# Nanobody variants against large ribosomal subunit protein bL21

Target, large ribosomal subunit protein bL21: MYAIIATGGKQYKVSEGDVIKVEKLGVEAGSAYTFDQVLVVGGEETKVGDPVVAGATVEASVVEDGKDKKVIVYKYKRKTGYHKKQGHRQPYTKVKIEKINA

Starting nanobody (VHH), numbered sequentially along the chain: EVQLVESGGGLVQPGGSLRLSCAASRFISSFEIMYWVRQAPGKGLEWVSEIIKKGDTTKYPDSVKGRFTISRDNAKNTLYLQMNSLRPEDTAVYYCAAEKYLDEYDGHYSAFYRGQGTLVTVSS

Predicted structure:
């Protein structure tokens, strides 16, 4: 069974047990998080939303909230333009998909 | 930008047949799953059929199994739904939908598309 969720302006196909990176949610690592913008639930039978599947949710646990630390270089720490030179910071939240409620 | 356009809807008598088409603005071979869903008057969306790119597997709910057949023609870039033995309860707006896998790095980024629908009326 899988779901397609919408969060942070993107869509993700997920199954229970998946560990994925999504657009930053701004939540603490270890927290529970619920995605309620479920566009599709696929399985033996498929549910397709208009635009969301009513009553469907995806429960997740937050593995990591991807805050980049500022590195201030006195000796071993710096705020680095290196991250900007590599194109940009990629803020993300890593979640484990615990349950798809359809 | 992906666009899906359904056609072939109309008025048909009970027991009749109708074939719906869905034309895509991108190659249909690029979609991981394509679907037909329908919405009867005053009702929510009901899944009607799907075809999965991997293995060309088809699935149907019991309500249409044996009467409806989903297929695709990559050369014509078109998804089809052949509907036989139509019943008044099959009256609905029928939508084509598709899922495309976008991300090869994280493995989960995708896109879901749906057309504007075509009306099928089954009436005696």
């Amino acid at each position: 069974m899988y779901a397609i969720i919408a969060t942070g302006g993107k869509q993700y196909k997920v199954s229970e047990g998946d560990v994925i990176k999504v657009e930053k949610l701004g939540v603490e690592a270890g927290s529970a998080y619920t995605f309620d913008q479920v566009l599709v639930v696929g399985g033996e039978e498929t549910k397709v939303g208009d635009p969301v599947v009513a009553g469907a949710t995806v429960e997740a646990s937050v593995v990591e909230d991807g805050k980049d630390k500022k590195v201030i270089v006195y000796k071993y720490k710096r705020k680095t333009g290196y991250h900007k030179k590599q194109g940009h910071r990629q803020p993300y939240t890593k979640v484990k998909i615990e349950k798809i409620n359809a | 930008e992906v666009q899906l356009v359904e056609s072939g809807g109309g008025l048909v008598q009970p027991g009749g047949s109708l074939r719906l088409s869905c034309a895509a603005s991108r190659f249909i071979s690029s979609f991981e799953i394509m679907y037909w869903v329908r919405q009867a008057p005053g009702k929510g969306l009901e899944w009607v059929s799907e075809i999965i790119k991997k293995g060309d597997t088809t699935k149907y709910p019991d309500s249409v199994k044996g009467r409806f057949t989903i297929s695709r023609d990559n050369a014509k870039n078109t998804l089809y739904l052949q509907m036989n033995s139509l019943r008044p309860e099959d009256t609905a707006v029928y939508y084509c939908a598709a899922e495309k896998y976008l991300d090869e790095y994280d493995g989960h980024y995708s896109a879901f598309y749906r057309g504007q629908g075509t009306l099928v009326t089954v009436s005696s």

All structures and binding effects here are computed estimates that await experimental testing.

## Step 1: His108→Trp

His108→Trp, in CDR3, is predicted to be harmful. Histidine pairs its backbone with that of target Lys13 and rests against target Asp18 and Ile20. The tryptophan variant cannot be placed reliably, perhaps because the indole is too bulky for this site. The starting design remains the incumbent.

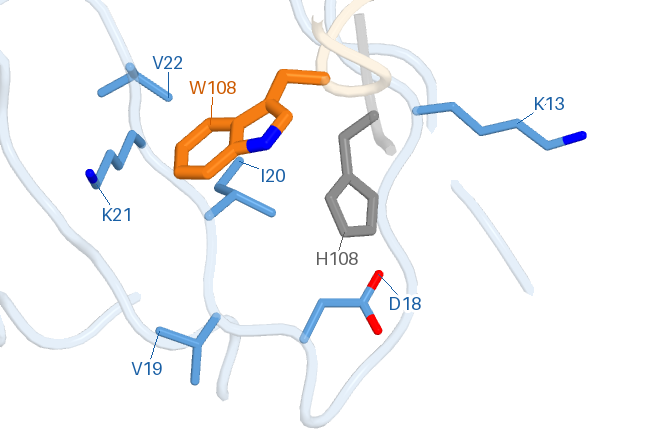
His108→Trp laid onto the earlier pose near target Lys13, Asp18 and Ile20, with the old side chain gray, the new one orange and target residues blue. Only one of the repeated predictions is pictured each time, with dashes for its possible hydrogen bonds; the text follows the consensus of the predictions, so the two can differ.

## Step 2: Ser110→Val

With Ser110→Val in CDR3, the nanobody is predicted to bind better. Serine offers only a backbone hydrogen bond to target Gln11. Valine keeps it and adds packing against target Ile4, Gln11, Tyr12 and Lys13. A branched side chain that favors extended backbones probably suits this strand surface. The variant becomes the incumbent.

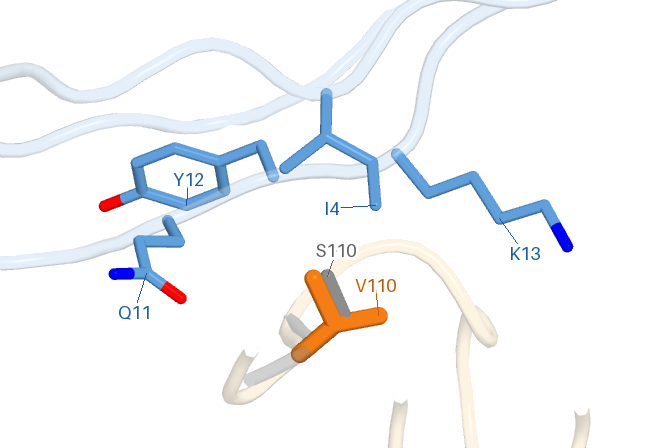
Ser110→Val with target Ile4, Gln11, Tyr12 and Lys13.

## Step 3: His108→Val

His108→Val scores below the incumbent and is dropped. Valine retains the backbone pairing with target Lys13 and the contact with target Ile20. It loses histidine's additional hydrogen bond to the Lys13 backbone and its contact with target Asp18, as might be expected of a short, nonpolar group. Binder Val110 also stops packing against Lys13.

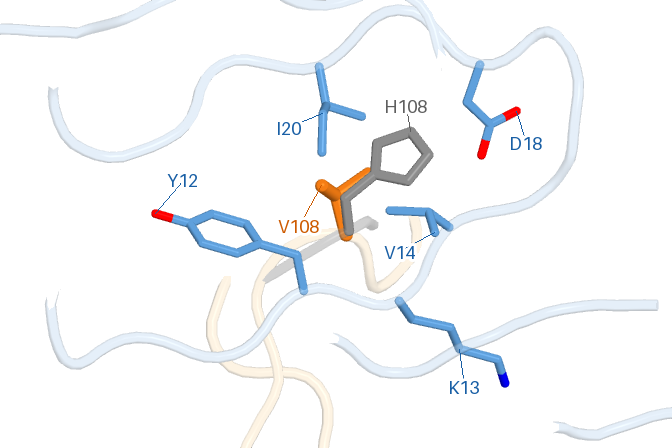
His108→Val with target Lys13, Asp18 and Ile20.

## Step 4: Phe112→Glu

The CDR3 replacement Phe112→Glu is computed to be strongly unfavorable. Phenylalanine covers target Val40 and Val48 while its backbone bonds to target Gln11. With glutamate, no dependable binding arrangement emerges. Putting a charge on this nonpolar patch is a likely cause, and Phe112 stays.

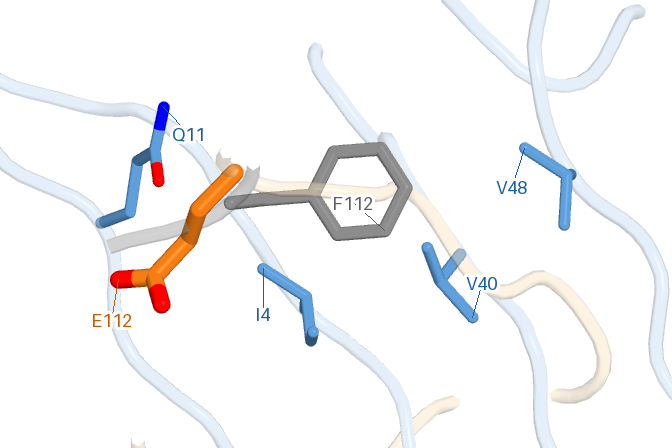
Phe112→Glu laid onto the earlier pose, with target Ile4, Gln11, Val40 and Val48.

## Step 5: Lys59→Glu

Lys59→Glu, in CDR2, is predicted to be harmful and is not kept. Lysine donates a hydrogen bond to the backbone of target Gly43, whereas glutamate finds no lasting contact. A carboxylate cannot donate that bond and may also be repelled by Glu44 and Glu45 in the same target loop.

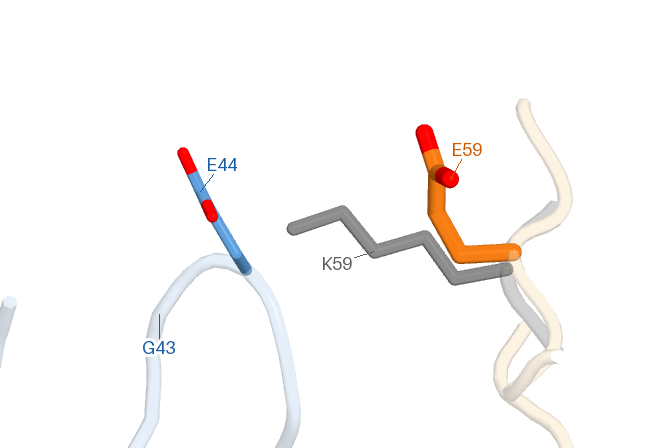
Lys59→Glu beside target Gly43 and Glu44.

## Step 6: Tyr35→Glu

In CDR1, Tyr35→Glu is predicted to be harmless, though no improvement. Tyrosine hydrogen-bonds to target Tyr2 and leans on target Thr46, while glutamate only grazes the area. Binder Glu99 gains a hydrogen bond and packing with Tyr2, which may compensate, although it loses its packing against target Lys13. The incumbent stands.

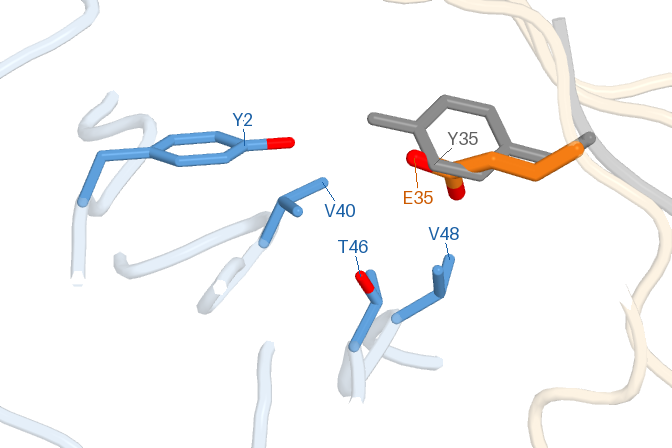
Tyr35→Glu with target Tyr2, Val40, Thr46 and Val48.

## Step 7: His108→Phe/Phe112→Glu

His108→Phe/Phe112→Glu scores far below the incumbent, and neither replacement is kept. The modelled complex is too uncertain to show what becomes of either position's contacts. Glu112 alone is already very unfavorable and could account for the result, so the effect of Phe108 remains unknown.

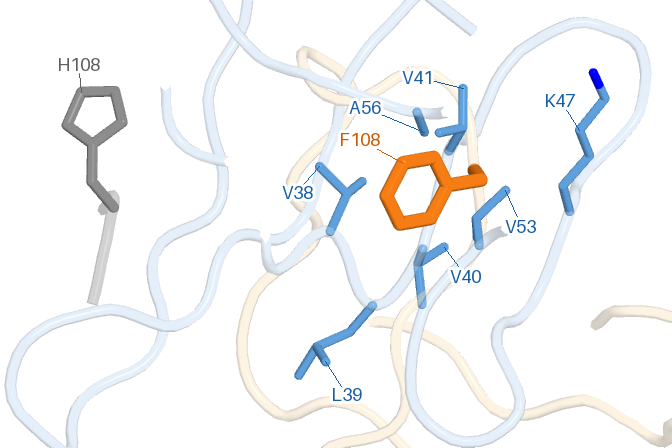
His108→Phe laid onto the earlier pose, with target residues including Val38, Leu39, Val40 and Val41.

## Step 8: Tyr109→Asn/Phe112→Ser

The CDR3 variant Tyr109→Asn/Phe112→Ser is predicted to bind worse and is set aside. Asn109 keeps tyrosine's contact with target Lys10 and adds target Tyr12. Ser112 hydrogen-bonds to target Gln11 but gives up target Val40 and Val48. Target Lys13 gains contact with binder Glu32 and Ile33 while losing it with binder Glu99 and Val110. The missing phenyl ring at 112 is a plausible cause, though neither replacement is tested alone.

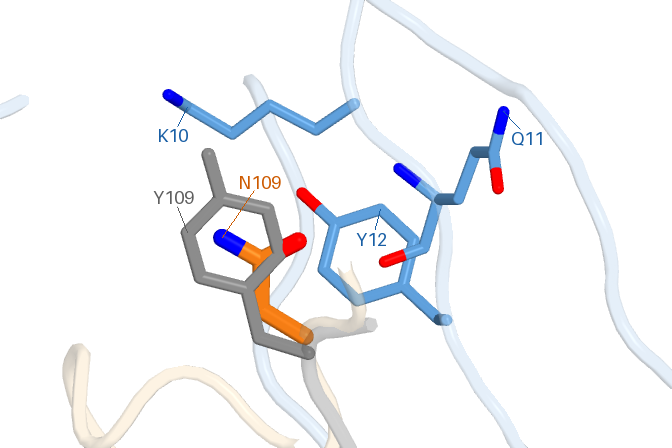
Tyr109→Asn with target Lys10, Gln11 and Tyr12.

## Step 9: Tyr109→Arg

Tyr109→Arg scores level with the incumbent, which is retained. Arginine lies against target Lys10, as tyrosine does, and also reaches target Tyr12. Elsewhere, binder Gln39 gains a hydrogen bond to target Asp50. Bringing a positive charge close to Lys10 may cancel these gains.

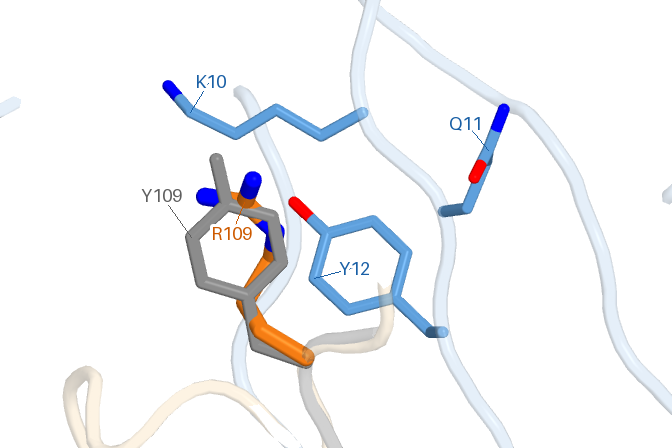
Tyr109→Arg with target Lys10, Gln11 and Tyr12.

## Step 10: His108→Tyr

His108→Tyr is computed to be unfavorable, so histidine stays. Tyrosine preserves the backbone pairing with target Lys13 and the packing against target Asp18 and Ile20, but lacks the extra hydrogen bond to the Lys13 backbone. Binder Gln39 again bonds to target Asp50. An aromatic ring alone seems unable to stand in for histidine.

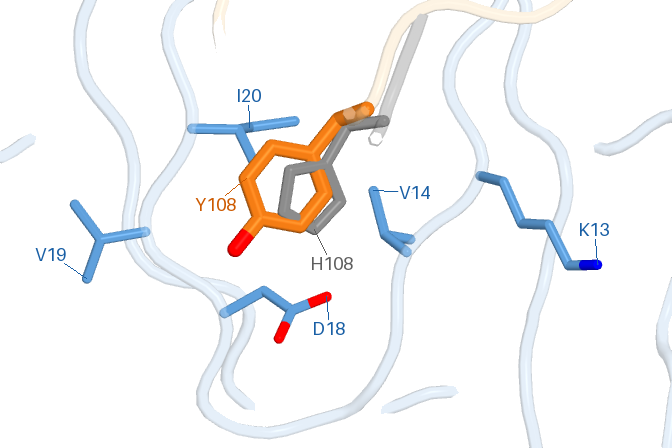
His108→Tyr with target Lys13, Asp18 and Ile20.

## Step 11: Ile33→Leu

The CDR1 replacement Ile33→Leu is predicted to be harmful and is discarded. Both isomers merely brush target Tyr2 and Lys13. Binder Glu99 loses its packing against Lys13, but that also happens in harmless variants, so the contacts leave this outcome unexplained.

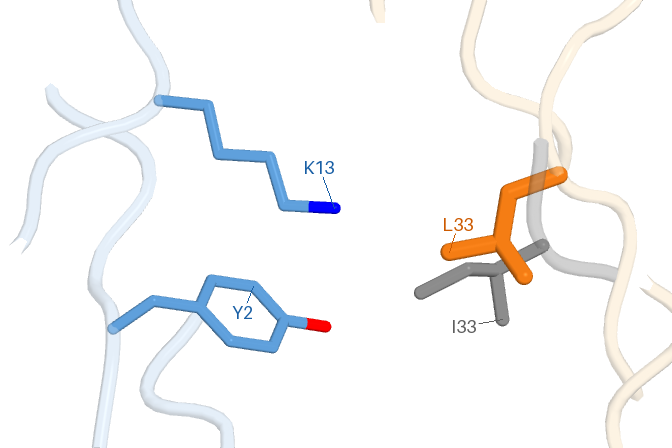
Ile33→Leu near target Tyr2 and Lys13.

## Step 12: Val110→Thr

Val110→Thr is computed to be about neutral. Threonine holds the backbone bond to target Gln11 and the packing along target Gln11, Tyr12 and Lys13, losing the contact with target Ile4. Its valine-like shape apparently makes the hydroxyl tolerable. The incumbent keeps valine.

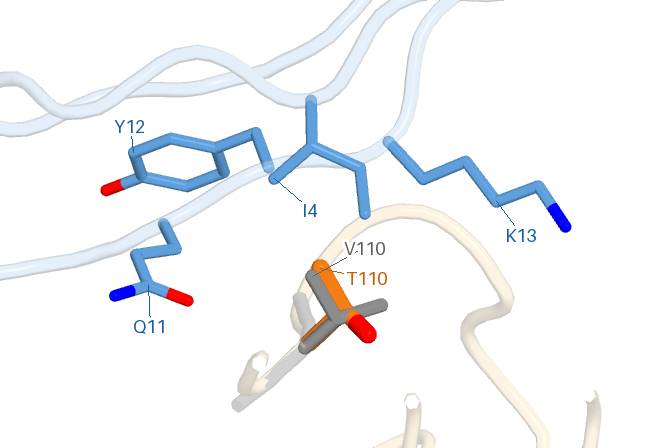
Val110→Thr with target Ile4, Gln11, Tyr12 and Lys13.

## Step 13: His108→Lys

With His108→Lys, the design is predicted to bind worse. Lysine maintains the backbone pairing with target Lys13 and forms a salt bridge to target Asp18. That charge pair apparently does not repay the loss of histidine's extra hydrogen bond and its packing against Asp18 and target Ile20. The incumbent is unchanged.

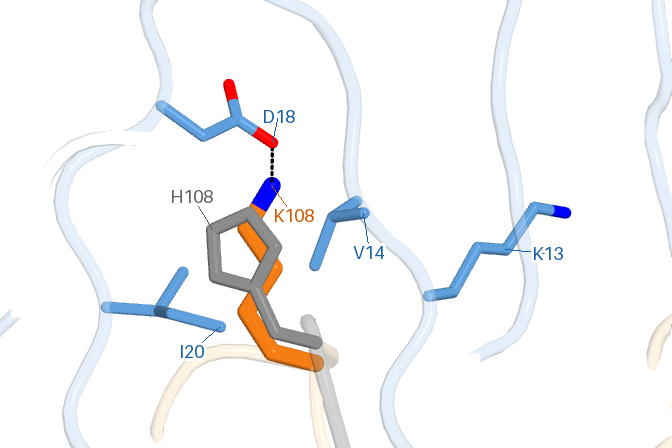
His108→Lys with target Lys13, Val14, Asp18 and Ile20.

## Step 14: Val110→Gln

Val110→Gln is predicted to be very harmful and is rejected. Glutamine keeps the backbone bond and touches target Ile4, but no longer packs along target Gln11, Tyr12 and Lys13. The salt bridge from binder Glu99 to Lys13 also disappears. A long polar side chain seems a poor fit where compact, branched ones sit well.

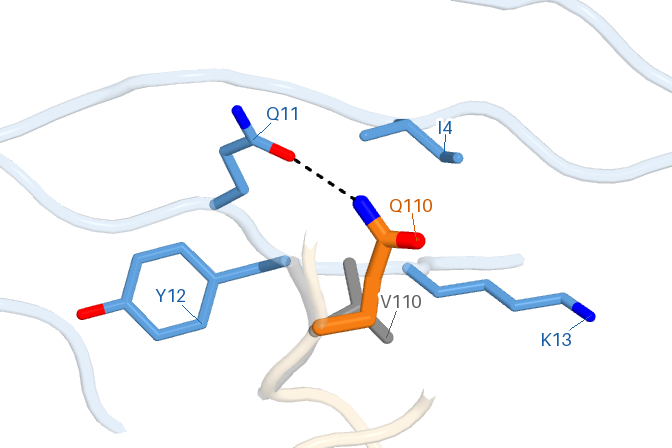
Val110→Gln with target Ile4, Gln11, Tyr12 and Lys13.

## Step 15: Leu102→Glu

Leu102→Glu, in CDR3, scores below the incumbent and is not adopted. Neither residue has a persistent target contact, so the effect is probably indirect, perhaps through loop shape. Binder Glu99 trades its salt bridge and packing with target Lys13 for a hydrogen bond to target Tyr2. Binder Ile33 and Tyr105 gain contact with target Tyr2 and Lys10, respectively.

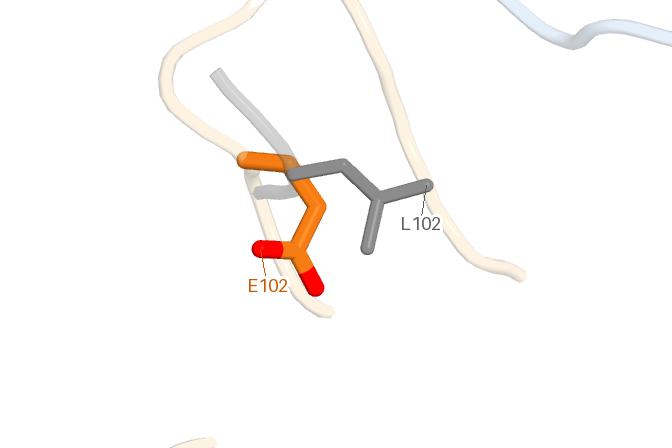
Leu102→Glu, with no target residue near enough to draw.

## Step 16: Tyr35→Asp/Tyr109→Met

Together, Tyr35→Asp/Tyr109→Met are predicted to make little difference. Asp35 loses the hydrogen bond to target Tyr2 and only skims target Thr46, while binder Ile33 and Glu99 pick up contacts with Tyr2. Met109 keeps target Lys10 and adds target Tyr12. Both positions appear tolerant, in line with their single replacements, and the incumbent stands.

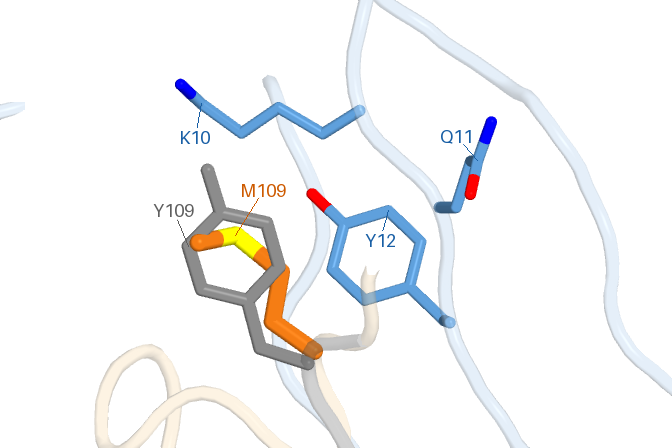
Tyr109→Met with target Lys10, Gln11 and Tyr12.

## Step 17: His108→Ile

His108→Ile is computed to be unfavorable and is dropped. Only the backbone pairing with target Lys13 survives, without the extra hydrogen bond or the packing against target Asp18 and Ile20. As with valine, a branched hydrocarbon seems a poor substitute for the flat, polar ring.

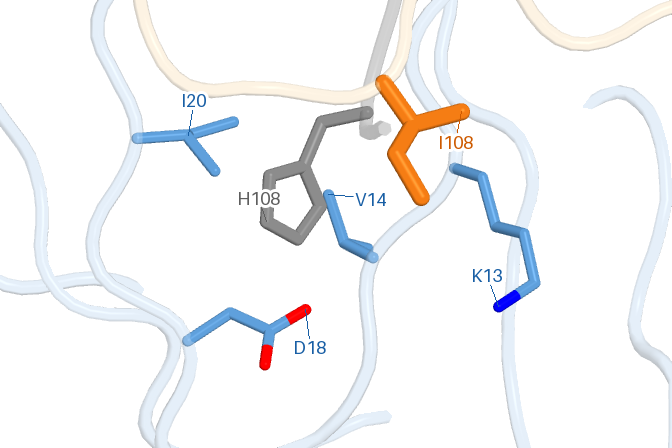
His108→Ile with target Lys13, Val14, Asp18 and Ile20.

## Step 18: Tyr35→Val/Ile52→Asn

Tyr35→Val/Ile52→Asn, spanning CDR1 and CDR2, is predicted to be helpful, and both replacements enter the incumbent. Val35 gives up tyrosine's contacts with target Tyr2 and Thr46 and makes only glancing contact with target Val48. Neither isoleucine nor asparagine at 52 consistently meets the target. The contacts do not explain the gain, and it cannot be assigned to either replacement.

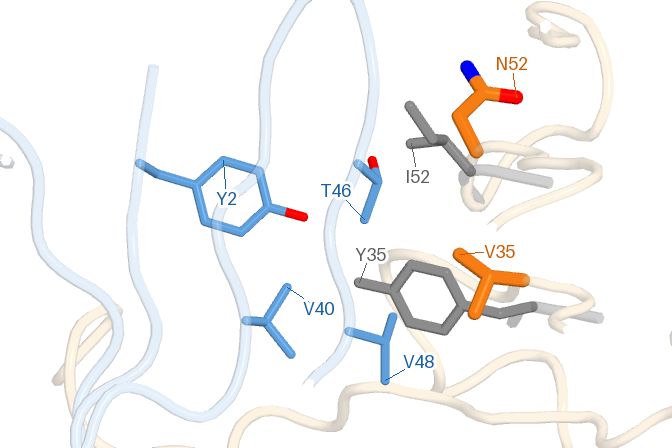
Tyr35→Val/Ile52→Asn with target Tyr2, Val40, Thr46 and Val48.

## Step 19: Glu99→Trp

With Glu99→Trp in CDR3, the nanobody is predicted to bind far better, and it becomes the incumbent. Glutamate touches target Ile4 and Lys13 and forms a salt bridge with the latter. Tryptophan gives up the bridge, keeps the packing, and both lies against and hydrogen-bonds to target Tyr2. Binder Tyr101 now meets Lys13, and binder Phe112 extends to target Leu39. The broad indole probably covers this largely nonpolar surface better while still supplying a hydrogen-bond donor.

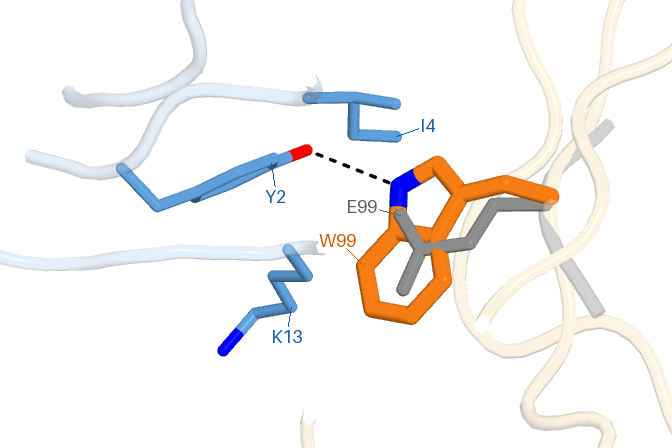
Glu99→Trp with target Tyr2, Ile4 and Lys13.

## Tyr35→Val/Ile52→Asn/Glu99→Trp/Ser110→Val

The best design of the series combines the replacements from steps 2, 18 and 19. It scores far above the start, and its interface is predicted with confidence.

Final sequence: EVQLVESGGGLVQPGGSLRLSCAASRFISSFEIMVWVRQAPGKGLEWVSEINKKGDTTKYPDSVKGRFTISRDNAKNTLYLQMNSLRPEDTAVYYCAAWKYLDEYDGHYVAFYRGQGTLVTVSS

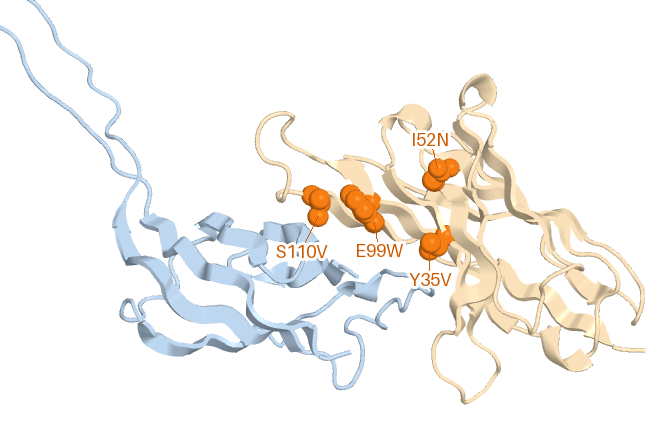
The final complex, with the target pale blue, the binder pale orange and side chains that differ from the start as orange spheres.

## What the predictions favor against bL21

The predictions favor a CDR3 that pairs its backbone with the target strand at Gln11 and Lys13 and covers the nonpolar surface alongside. Binder position 99 does better with tryptophan against target Tyr2, Ile4 and Lys13 than with a salt-bridging glutamate. Position 110 suits a compact, branched residue, either valine or threonine. Position 112 favors phenylalanine over target Leu39, Val40 and Val48. At 108, histidine outranks every alternative tried, probably because it combines ring packing with an extra hydrogen bond.

Around this core, binder Lys59 and Glu50 hydrogen-bond to the target loop at Gly43 and Thr46. Framework residues Val37, Leu45 and Trp47 rest on the target stretch from Glu45 to Asp50, and binder Arg114 forms a salt bridge with Asp50. Of these supporting positions, only 59 is varied. Binder positions 35 and 109 accept diverse side chains, and Val35 is favored together with Asn52.

The binder replacements to avoid most are glutamate at 112 and glutamine at 110. The predictions also argue against glutamate at 59 or 102, leucine at 33, and giving up His108.